# A nanobody at the cysteine of a monothiol glutaredoxin

A cysteine, the first residue of a Cys-Gly-Phe-Ser motif, was the landmark of this site. Our target was a Grx4-family monothiol glutaredoxin from a Euryarchaeota archaeon, and the binder was a nanobody.

The target sequence: MTEFNWTPDELQAIVDEHLIVLFMKGTPEAPQCGFSNRAAQVLNQLAHPYASVNILTDRIAIPSVCQWSDFPTMPQVFVGGELIGGSDIALEMLQSGELKSMVSEARESRGMPGDWTQES

The starting nanobody: QVQLVESGGGLVQAGGSLRLSCTASGRTSDDLNMAWFRQAPGKEREFLATVDELLGSAYYMDSVKGRFTISRDKGKNTVYLQMDSLKPEDTAVYYCTADEEDPEDEEYWGQGTQVTVSS

Co-folded model of the target and the binder:
């Protein structure tokens, strides 16, 4: 049986497989708290694909993610396998242009072109 | 500790409108995130809408987008849900929620207000 047990190895695999990962309450289409919605909207404005992980699907998800990442709150945003912060930090970085720069650098380190955005 | 009180529910005919309000009291933070949910009989609670003053925007589920409008007052202690073009399937108990982004992930719920839409 293949089950997700929220182990550090499984969590690390997710953030290594996807350039951008959002751990959130709910989904980007059905957020279950406003802070998770804020994080999802920040990533939507970035216009780069991202994976989302709904931490409400299992009661151990929040403590597992928080212990693994050493970050105590939800949501959590990862770029290039590295935690950048929660909703407030992600928004600030979007507004300053730092988030776009960080994603560009992460793309290049994984062998992709740094620029992904066309005016959409 | 936050207390939430919803009001404005009632009985309305299909096509009608209602305005719900929710006031947060007690120990409120500057970044208290507020949202609306509903629960129809025999169904799971459904997230409806939230408004985020830092984003400067509101988010709505597709089922209510274009018909419902969420807004928040100057004090950020009262949130509203303007419900237009109501349908019988909107019949539910409507809940206001408040959430803080902190290590405990505290989430608060009101007692709910009944909205009944007759055909």
């Amino acid at each position: 049986m293949t089950e997700f047990n929220w182990t550090p190895d499984e969590l690390q695999a997710i953030v290594d497989e996807h350039l951008i990962v959002l751990f959130m309450k709910g989904t980007p289409e059905a957020p279950q708290c406003g802070f998770s919605n804020r994080a999802a909207q920040v990533l939507n404005q970035l216009a780069h694909p991202y994976a989302s992980v709904n931490i409400l699907t299992d009661r151990i998800a929040i403590p597992s993610v928080c212990q693994w990442s050493d970050f105590p709150t939800m949501p959590q945003v990862f770029v290039g396998g590295e935690l950048i912060g929660g909703s407030d930090i992600a928004l600030e970085m979007l507004q300053s242009g730092e988030l776009k720069s960080m994603v560009s650098e992460a793309r290049e380190s994984r062998g992709m072109p740094g620029d992904w955005t066309q005016e959409s | 500790q936050v207390q939430l009180v919803e009001s404005g529910g009632g009985l309305v005919q299909a096509g009608g409108s209602l305005r719900l309000s929710c006031t947060a009291s007690g120990r409120t933070s500057d970044d208290l995130n507020m949202a609306w949910f509903r629960q129809a009989p025999g169904k799971e609670r459904e997230f409806l809408a939230t408004v985020d003053e830092l984003l400067g925007s509101a988010y709505y589920m597709d089922s209510v987008k274009g018909r419902f409008t969420i807004s928040r007052d100057k004090g950020k202690n009262t949130v509203y849900l303007q419900m237009d073009s109501l349908k019988p399937e909107d019949t539910a108990v409507y809940y206001c929620t408040a959430d803080e982004e902190d290590p405990e992930d505290e989430e608060y719920w009101g007692q709910g207000t009944q909205v009944t839409v007759s055909s």

Every structure and binding effect here, however believable, was computed rather than measured. Numbering ran sequentially along each chain, with no antibody scheme. A script chose the substitutions, always in the nanobody, and each variant was built on and compared with the best design so far, the incumbent.

## 1. L55D/D99A

We began with Leu55 in CDR2, which lay against the target's Arg38, Gln41 and Leu91, and Asp99 in CDR3, which rested on the target's Cys33 and Phe35. The predicted consequence of L55D/D99A for complex formation was a large loss. No reliable pose emerged. A carboxylate may have been a poor replacement for leucine's greasy surface, and alanine may have been too short, but either could have been responsible.

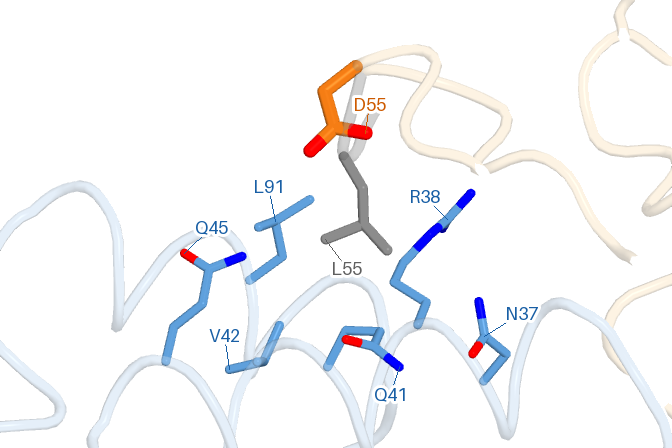
L55D on the earlier pose near target Arg38, Gln41 and Leu91, with the old side chain gray, the new one orange and target residues blue. In every panel, a dashed line is a polar contact in that particular model; some don't hold up in repeat predictions, and the text doesn't count them.

## 2. Y59P/D102T

Tyr59 in CDR2 packed against the target's Pro31 and Asn37 and hydrogen-bonded to its Glu29 backbone. Asp102 in CDR3 only grazed target Pro72 and Thr73. After Y59P/D102T, the binder was expected to lose affinity relative to the incumbent. Pro59 kept no stable contact, while Thr102 remained as marginal as before. The missing aromatic ring seemed the likelier cause.

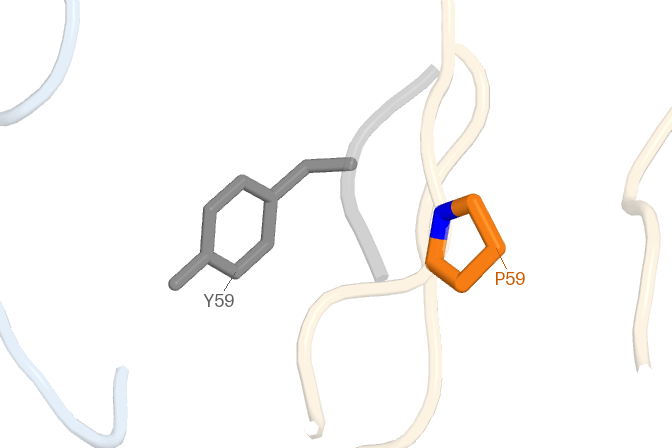
Y59P, with the old binder laid onto the new pose and no target residue near enough to draw.

## 3. D99G/E100P

Asp99 sat on the target's Cys33 and Phe35, and its CDR3 neighbour Glu100 brushed that same phenylalanine. With D99G/E100P, affinity was predicted to decrease. The binder could not be placed with confidence. A flexible glycine beside a rigid proline could have reshaped the loop, in addition to removing the aspartate's packing.

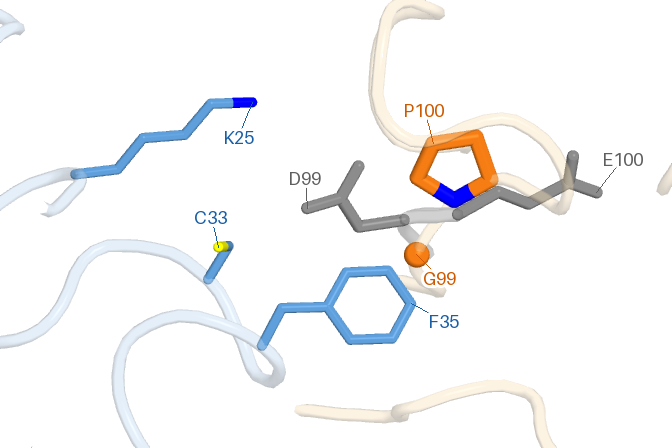
D99G/E100P near target Lys25, Cys33 and Phe35.

## 4. N33D/D52P

Asn33 in CDR1 covered the target's Gly34 and Phe35, while Asp52 in CDR2 packed against target Arg38 and formed a salt bridge with it. Predicted affinity for the N33D/D52P variant went down sharply, and the docking became uncertain. Proline could not supply the salt bridge, and the new aspartate would have brought a charge to a nonpolar patch. Both were plausible costs.

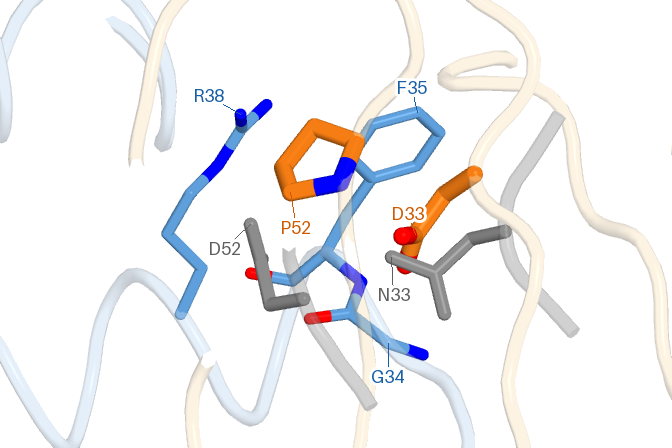
N33D/D52P near target Gly34, Phe35 and Arg38.

## 5. L55G/Y59R

Both positions lay in CDR2, with Leu55 against the target's Arg38, Gln41 and Leu91, and Tyr59 against its Glu29, Pro31 and Asn37. The modelled effect of L55G/Y59R on binding was strongly negative. There was no trustworthy pose to inspect. Deleting one side chain and trading a ring for a flexible cation presumably removed too much of the loop's packing.

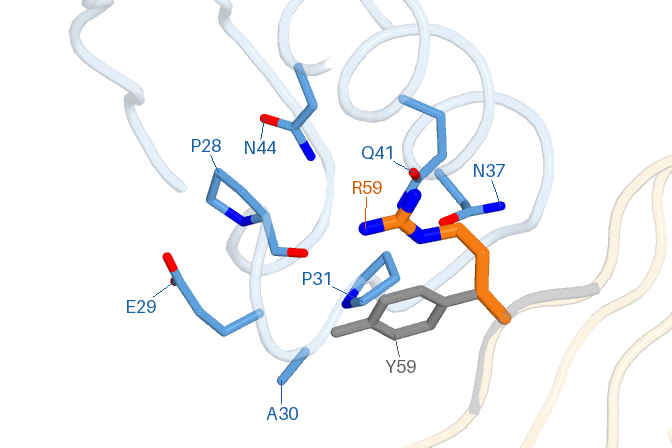
Y59R on the earlier pose near target Glu29, Pro31 and Asn37.

## 6. D31T/L55V

Asp31 in CDR1 touched the target's Phe35 and formed a salt bridge with its Arg38, which Leu55 also contacted, along with target Gln41 and Leu91. For complex formation, D31T/L55V meant a large computed loss, with no dependable pose. Valine kept the hydrophobic character but may have lacked leucine's reach. The simultaneous removal of a salt bridge prevented a firm conclusion.

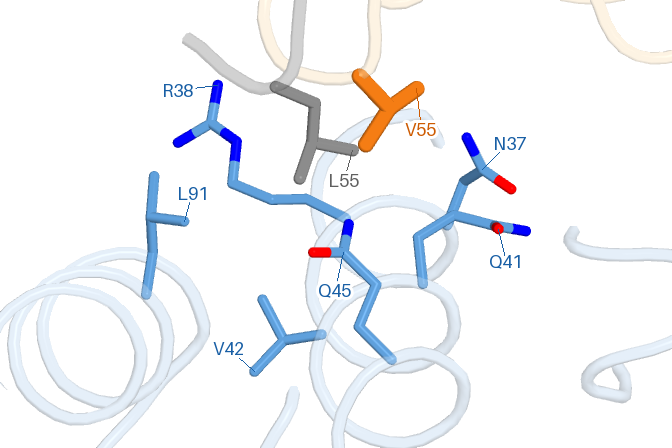
L55V near target Arg38, Gln41 and Leu91.

## 7. D102T/P103L

In CDR3, Asp102 skimmed the target's Pro72 and Thr73, and Pro103 leaned on that same proline. After D102T/P103L, the binder showed rough parity with the incumbent in predicted affinity, and was not adopted. Neither new residue held a lasting contact, which suggested that this edge of the interface contributed little. It also pointed to Y59P as the costly substitution in variant 2.

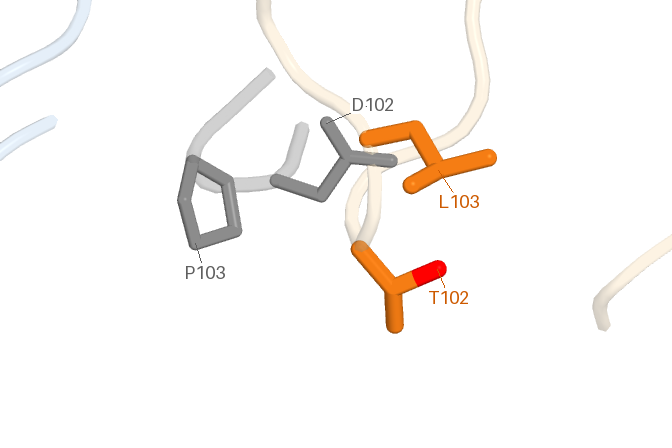
D102T/P103L, with the old binder laid onto the new pose and no target residue near enough to draw.

## 8. Y59F/D105S

Tyr59 offered its ring to the target's Pro31 and Asn37 and a hydrogen bond to its Glu29 backbone. Asp105 in CDR3 formed a salt bridge with target Lys25. With Y59F/D105S, affinity was expected to increase, and this variant became the incumbent.

Phe59 packed against all of tyrosine's former partners, Ser105 had no persistent contact, and the binder's Pro103 now also reached target Thr73. The hydrogen bond and salt bridge were apparently dispensable, perhaps because exposed polar pairs compete with water. Which substitution brought the gain remained open.

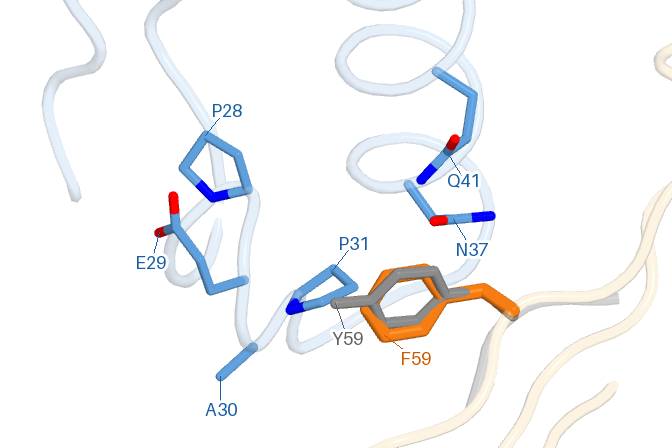
Y59F near target Glu29, Pro31 and Asn37.

## 9. N33Y/P103F

Asn33 lay over the target's Gly34 and Phe35, and Pro103 over its Pro72 and Thr73. Predicted affinity for the N33Y/P103F variant fell steeply. Tyr33 kept the old contacts and even hydrogen-bonded to target Arg38. However, the binder's Asp31 came off target Phe35, and Phe103 retained only target Pro72. The tyrosine may have crowded CDR1, and a new hydrogen bond was evidently no guarantee of a gain.

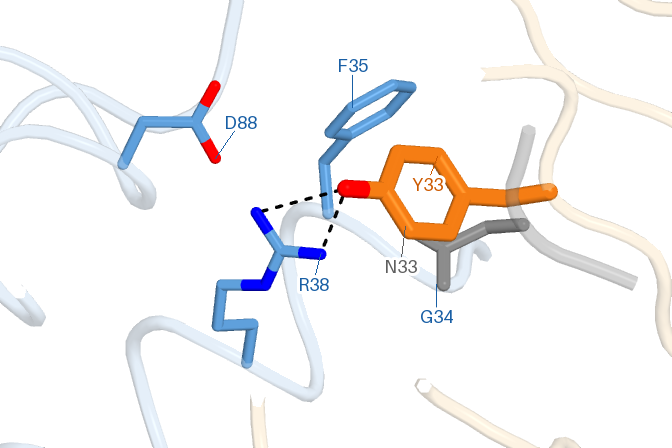
N33Y near target Gly34, Phe35 and Arg38.

## 10. L54V/F59L

Leu54 in CDR2 rested against the target's Arg38 and Leu91, and Phe59 against its Glu29, Pro31 and Asn37. The computed effect of L54V/F59L on binding was heavily negative, and no convincing pose was found. Both replacements were hydrophobic but smaller, so length and shape probably mattered at one or both positions.

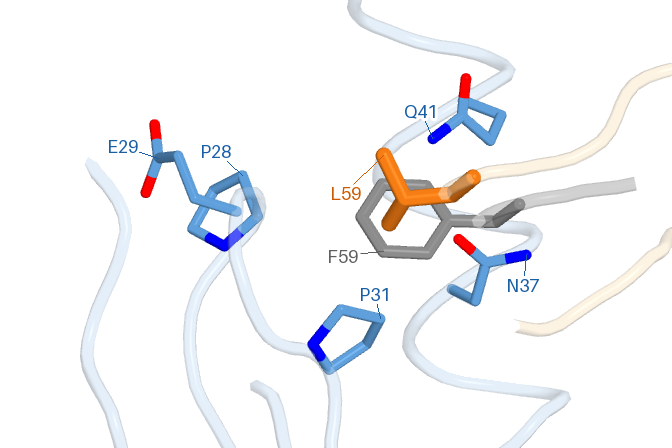
F59L near target Glu29, Pro31 and Asn37.

## 11. L54K/F59G

The same pair changed again, Leu54 beside the target's Arg38 and Leu91, and Phe59 beside its Glu29, Pro31 and Asn37. The predicted consequence of L54K/F59G was a loss in complex formation.

Lys54 preserved the packing but brought a positive charge close to target Arg38, while Gly59 scarcely reached target Asn37. The binder's Asp31 and framework Met61 also lost their packing on target Phe35 and Ala30, respectively. Repulsion and the missing ring could both have contributed, though the contacts did not explain why this loss was milder than the previous one.

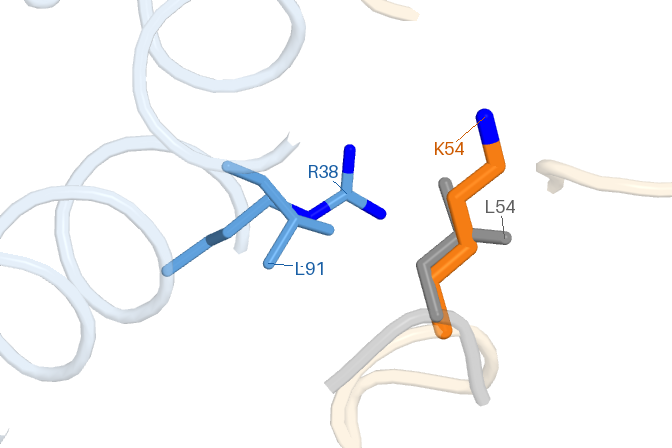
L54K near target Arg38 and Leu91.

## 12. L55I/F59L

Leu55 spanned the target's Arg38, Gln41 and Leu91, and Phe59 covered its Glu29, Pro31 and Asn37. After L55I/F59L, the binder was predicted to fall far below the incumbent in affinity. Ile55 no longer reached target Leu91, and Leu59 held only target Pro31. Contacts elsewhere shifted in both directions. Leucine seemed unable to cover the surface that a flat ring had, and isoleucine's different branching may have added to the cost.

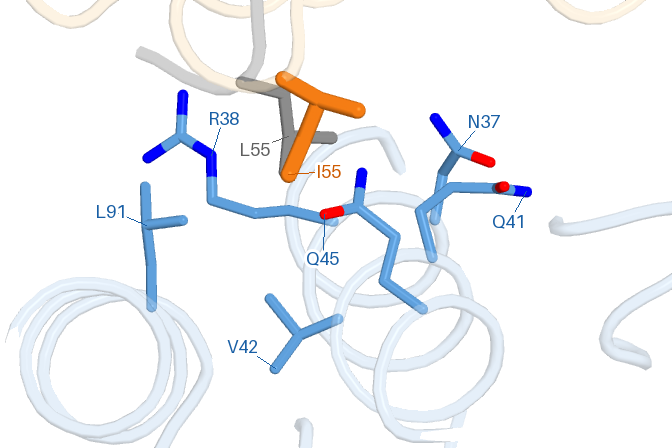
L55I near target Arg38, Gln41 and Leu91.

## 13. L32Y/N33L

In CDR1, Leu32 had no regular contact with the target, while Asn33 lay on its Gly34 and Phe35. With L32Y/N33L, affinity was predicted to rise, giving us a new incumbent.

Leu33 covered the same patch, and Tyr32 lightly touched target Phe35. The binder's Thr50 gained packing on target Gly34, while its Asp31 and Asp52 gave up packing on target Phe35 and Arg38, respectively. Leucine plausibly suited this nonpolar surface better than an amide of similar size, although Tyr32 may have shared the credit.

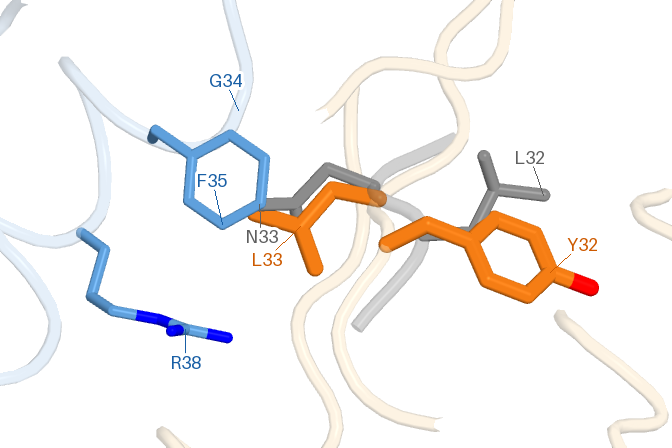
L32Y/N33L near target Gly34, Phe35 and Arg38.

## 14. L33Y/L55Y

Leu33 now sat on the target's Gly34 and Phe35, and Leu55 on its Arg38 and Gln41. Predicted affinity for the L33Y/L55Y variant dropped a long way, and the pose could not be established. One or both rings were probably too bulky, a reading consistent with the earlier tyrosine at binder position 33.

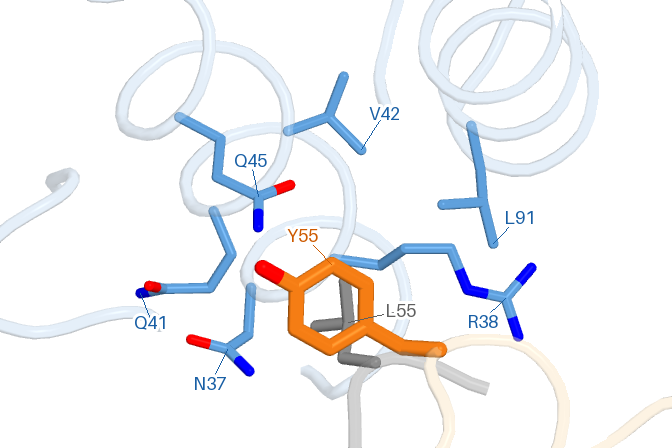
L55Y near target Arg38, Gln41 and Leu91.

## 15. D31N/E100Y

In the incumbent, Asp31 lay close to the like charge of the target's Asp88, and Glu100 barely met its Phe35. The modelled effect of D31N/E100Y on binding was positive, and both substitutions were carried forward.

Asn31 and Tyr100 made only glancing contact with target Phe35, so added packing hardly explained the result. Relief of repulsion seemed more likely, since two negative charges had gone, one of them beside a target aspartate. Neither substitution was tested alone.

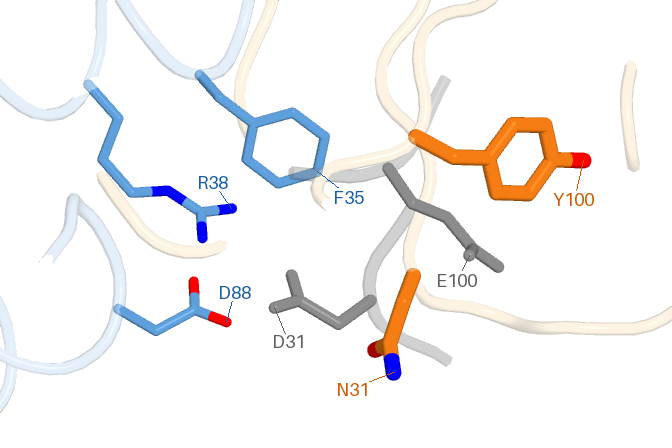
D31N/E100Y near target Phe35, Arg38 and Asp88.

## 16. L33K/F59I

Leu33 covered the target's Gly34 and Phe35, and Phe59 its Glu29, Pro31 and Asn37. For complex formation, L33K/F59I brought a large predicted loss. Lys33 kept the packing but placed its charge near target Arg38. Ile59 left the ring's partners for target Gln41, and the binder's Met61 lost target Ala30. Repulsion and poorer shape matching probably outweighed the contacts gained elsewhere.

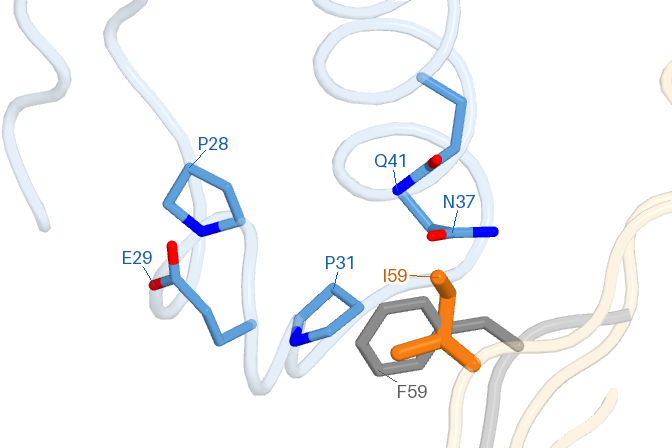
F59I near target Glu29, Pro31, Asn37 and Gln41.

## 17. L33P/E107R

Leu33 packed on the target's Gly34 and Phe35, while Glu107 in CDR3 just grazed its Gln32. After L33P/E107R, the binder was expected to have lower affinity than the incumbent. Yet Pro33 kept its partners, Arg107 hydrogen-bonded to the backbone of target Gln32, and further contacts appeared nearby. The contacts did not account for the loss, though proline may have strained CDR1.

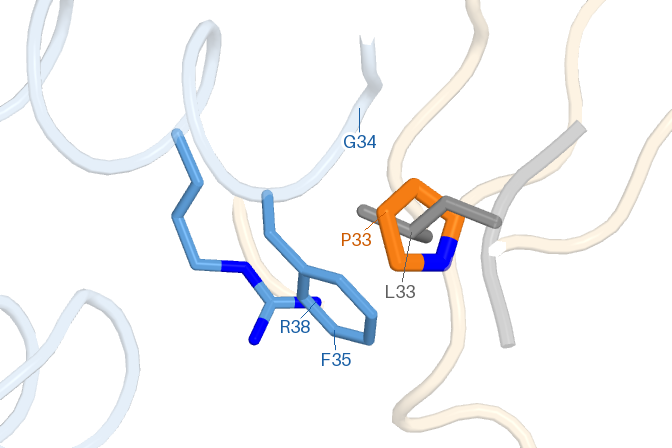
L33P near target Gly34, Phe35 and Arg38.

## What the predictions favored

The best design was variant 15, which carried D31N/L32Y/N33L/Y59F/E100Y/D105S. It had a confidently modelled interface and was predicted to bind far better than the starting nanobody.

Its sequence: QVQLVESGGGLVQAGGSLRLSCTASGRTSDNYLMAWFRQAPGKEREFLATVDELLGSAFYMDSVKGRFTISRDKGKNTVYLQMDSLKPEDTAVYYCTADYEDPESEEYWGQGTQVTVSS

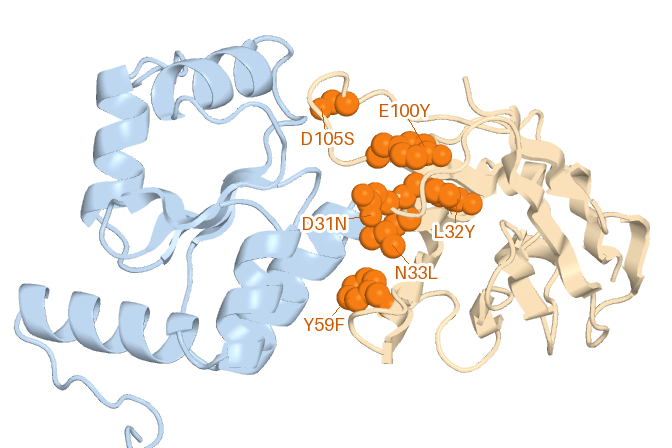
The final complex, with the target pale blue, the binder pale orange and side chains that differ from the start as orange spheres.

The predictions favored a medium-sized hydrophobic residue, leucine, at binder position 33 over the target's Gly34 and Phe35, and an aromatic ring at position 59 against its Glu29, Pro31 and Asn37. Around target Arg38, they favored Asp52 for the salt bridge and leucines at 54 and 55, which also reached target Leu91 and Gln41, respectively.

In CDR3, Asp99 stayed on the target's Cys33, and Glu101, never varied, packed on its Phe35 and hydrogen-bonded to its Ser87. The binder's Phe47, Thr50 and Met61 added untested supporting contacts. Neutral residues were favored at binder positions 31 and 100, while 102, 103 and 105 appeared more forgiving.

The changes to avoid were positive charge near target Arg38, tyrosine, proline or a charge at binder position 33, loss of the ring at 59, and replacement of Leu54, Leu55, Asp52 or Asp99. Because substitutions always came in pairs, these preferences remained inferences, firmest where a pattern recurred across variants.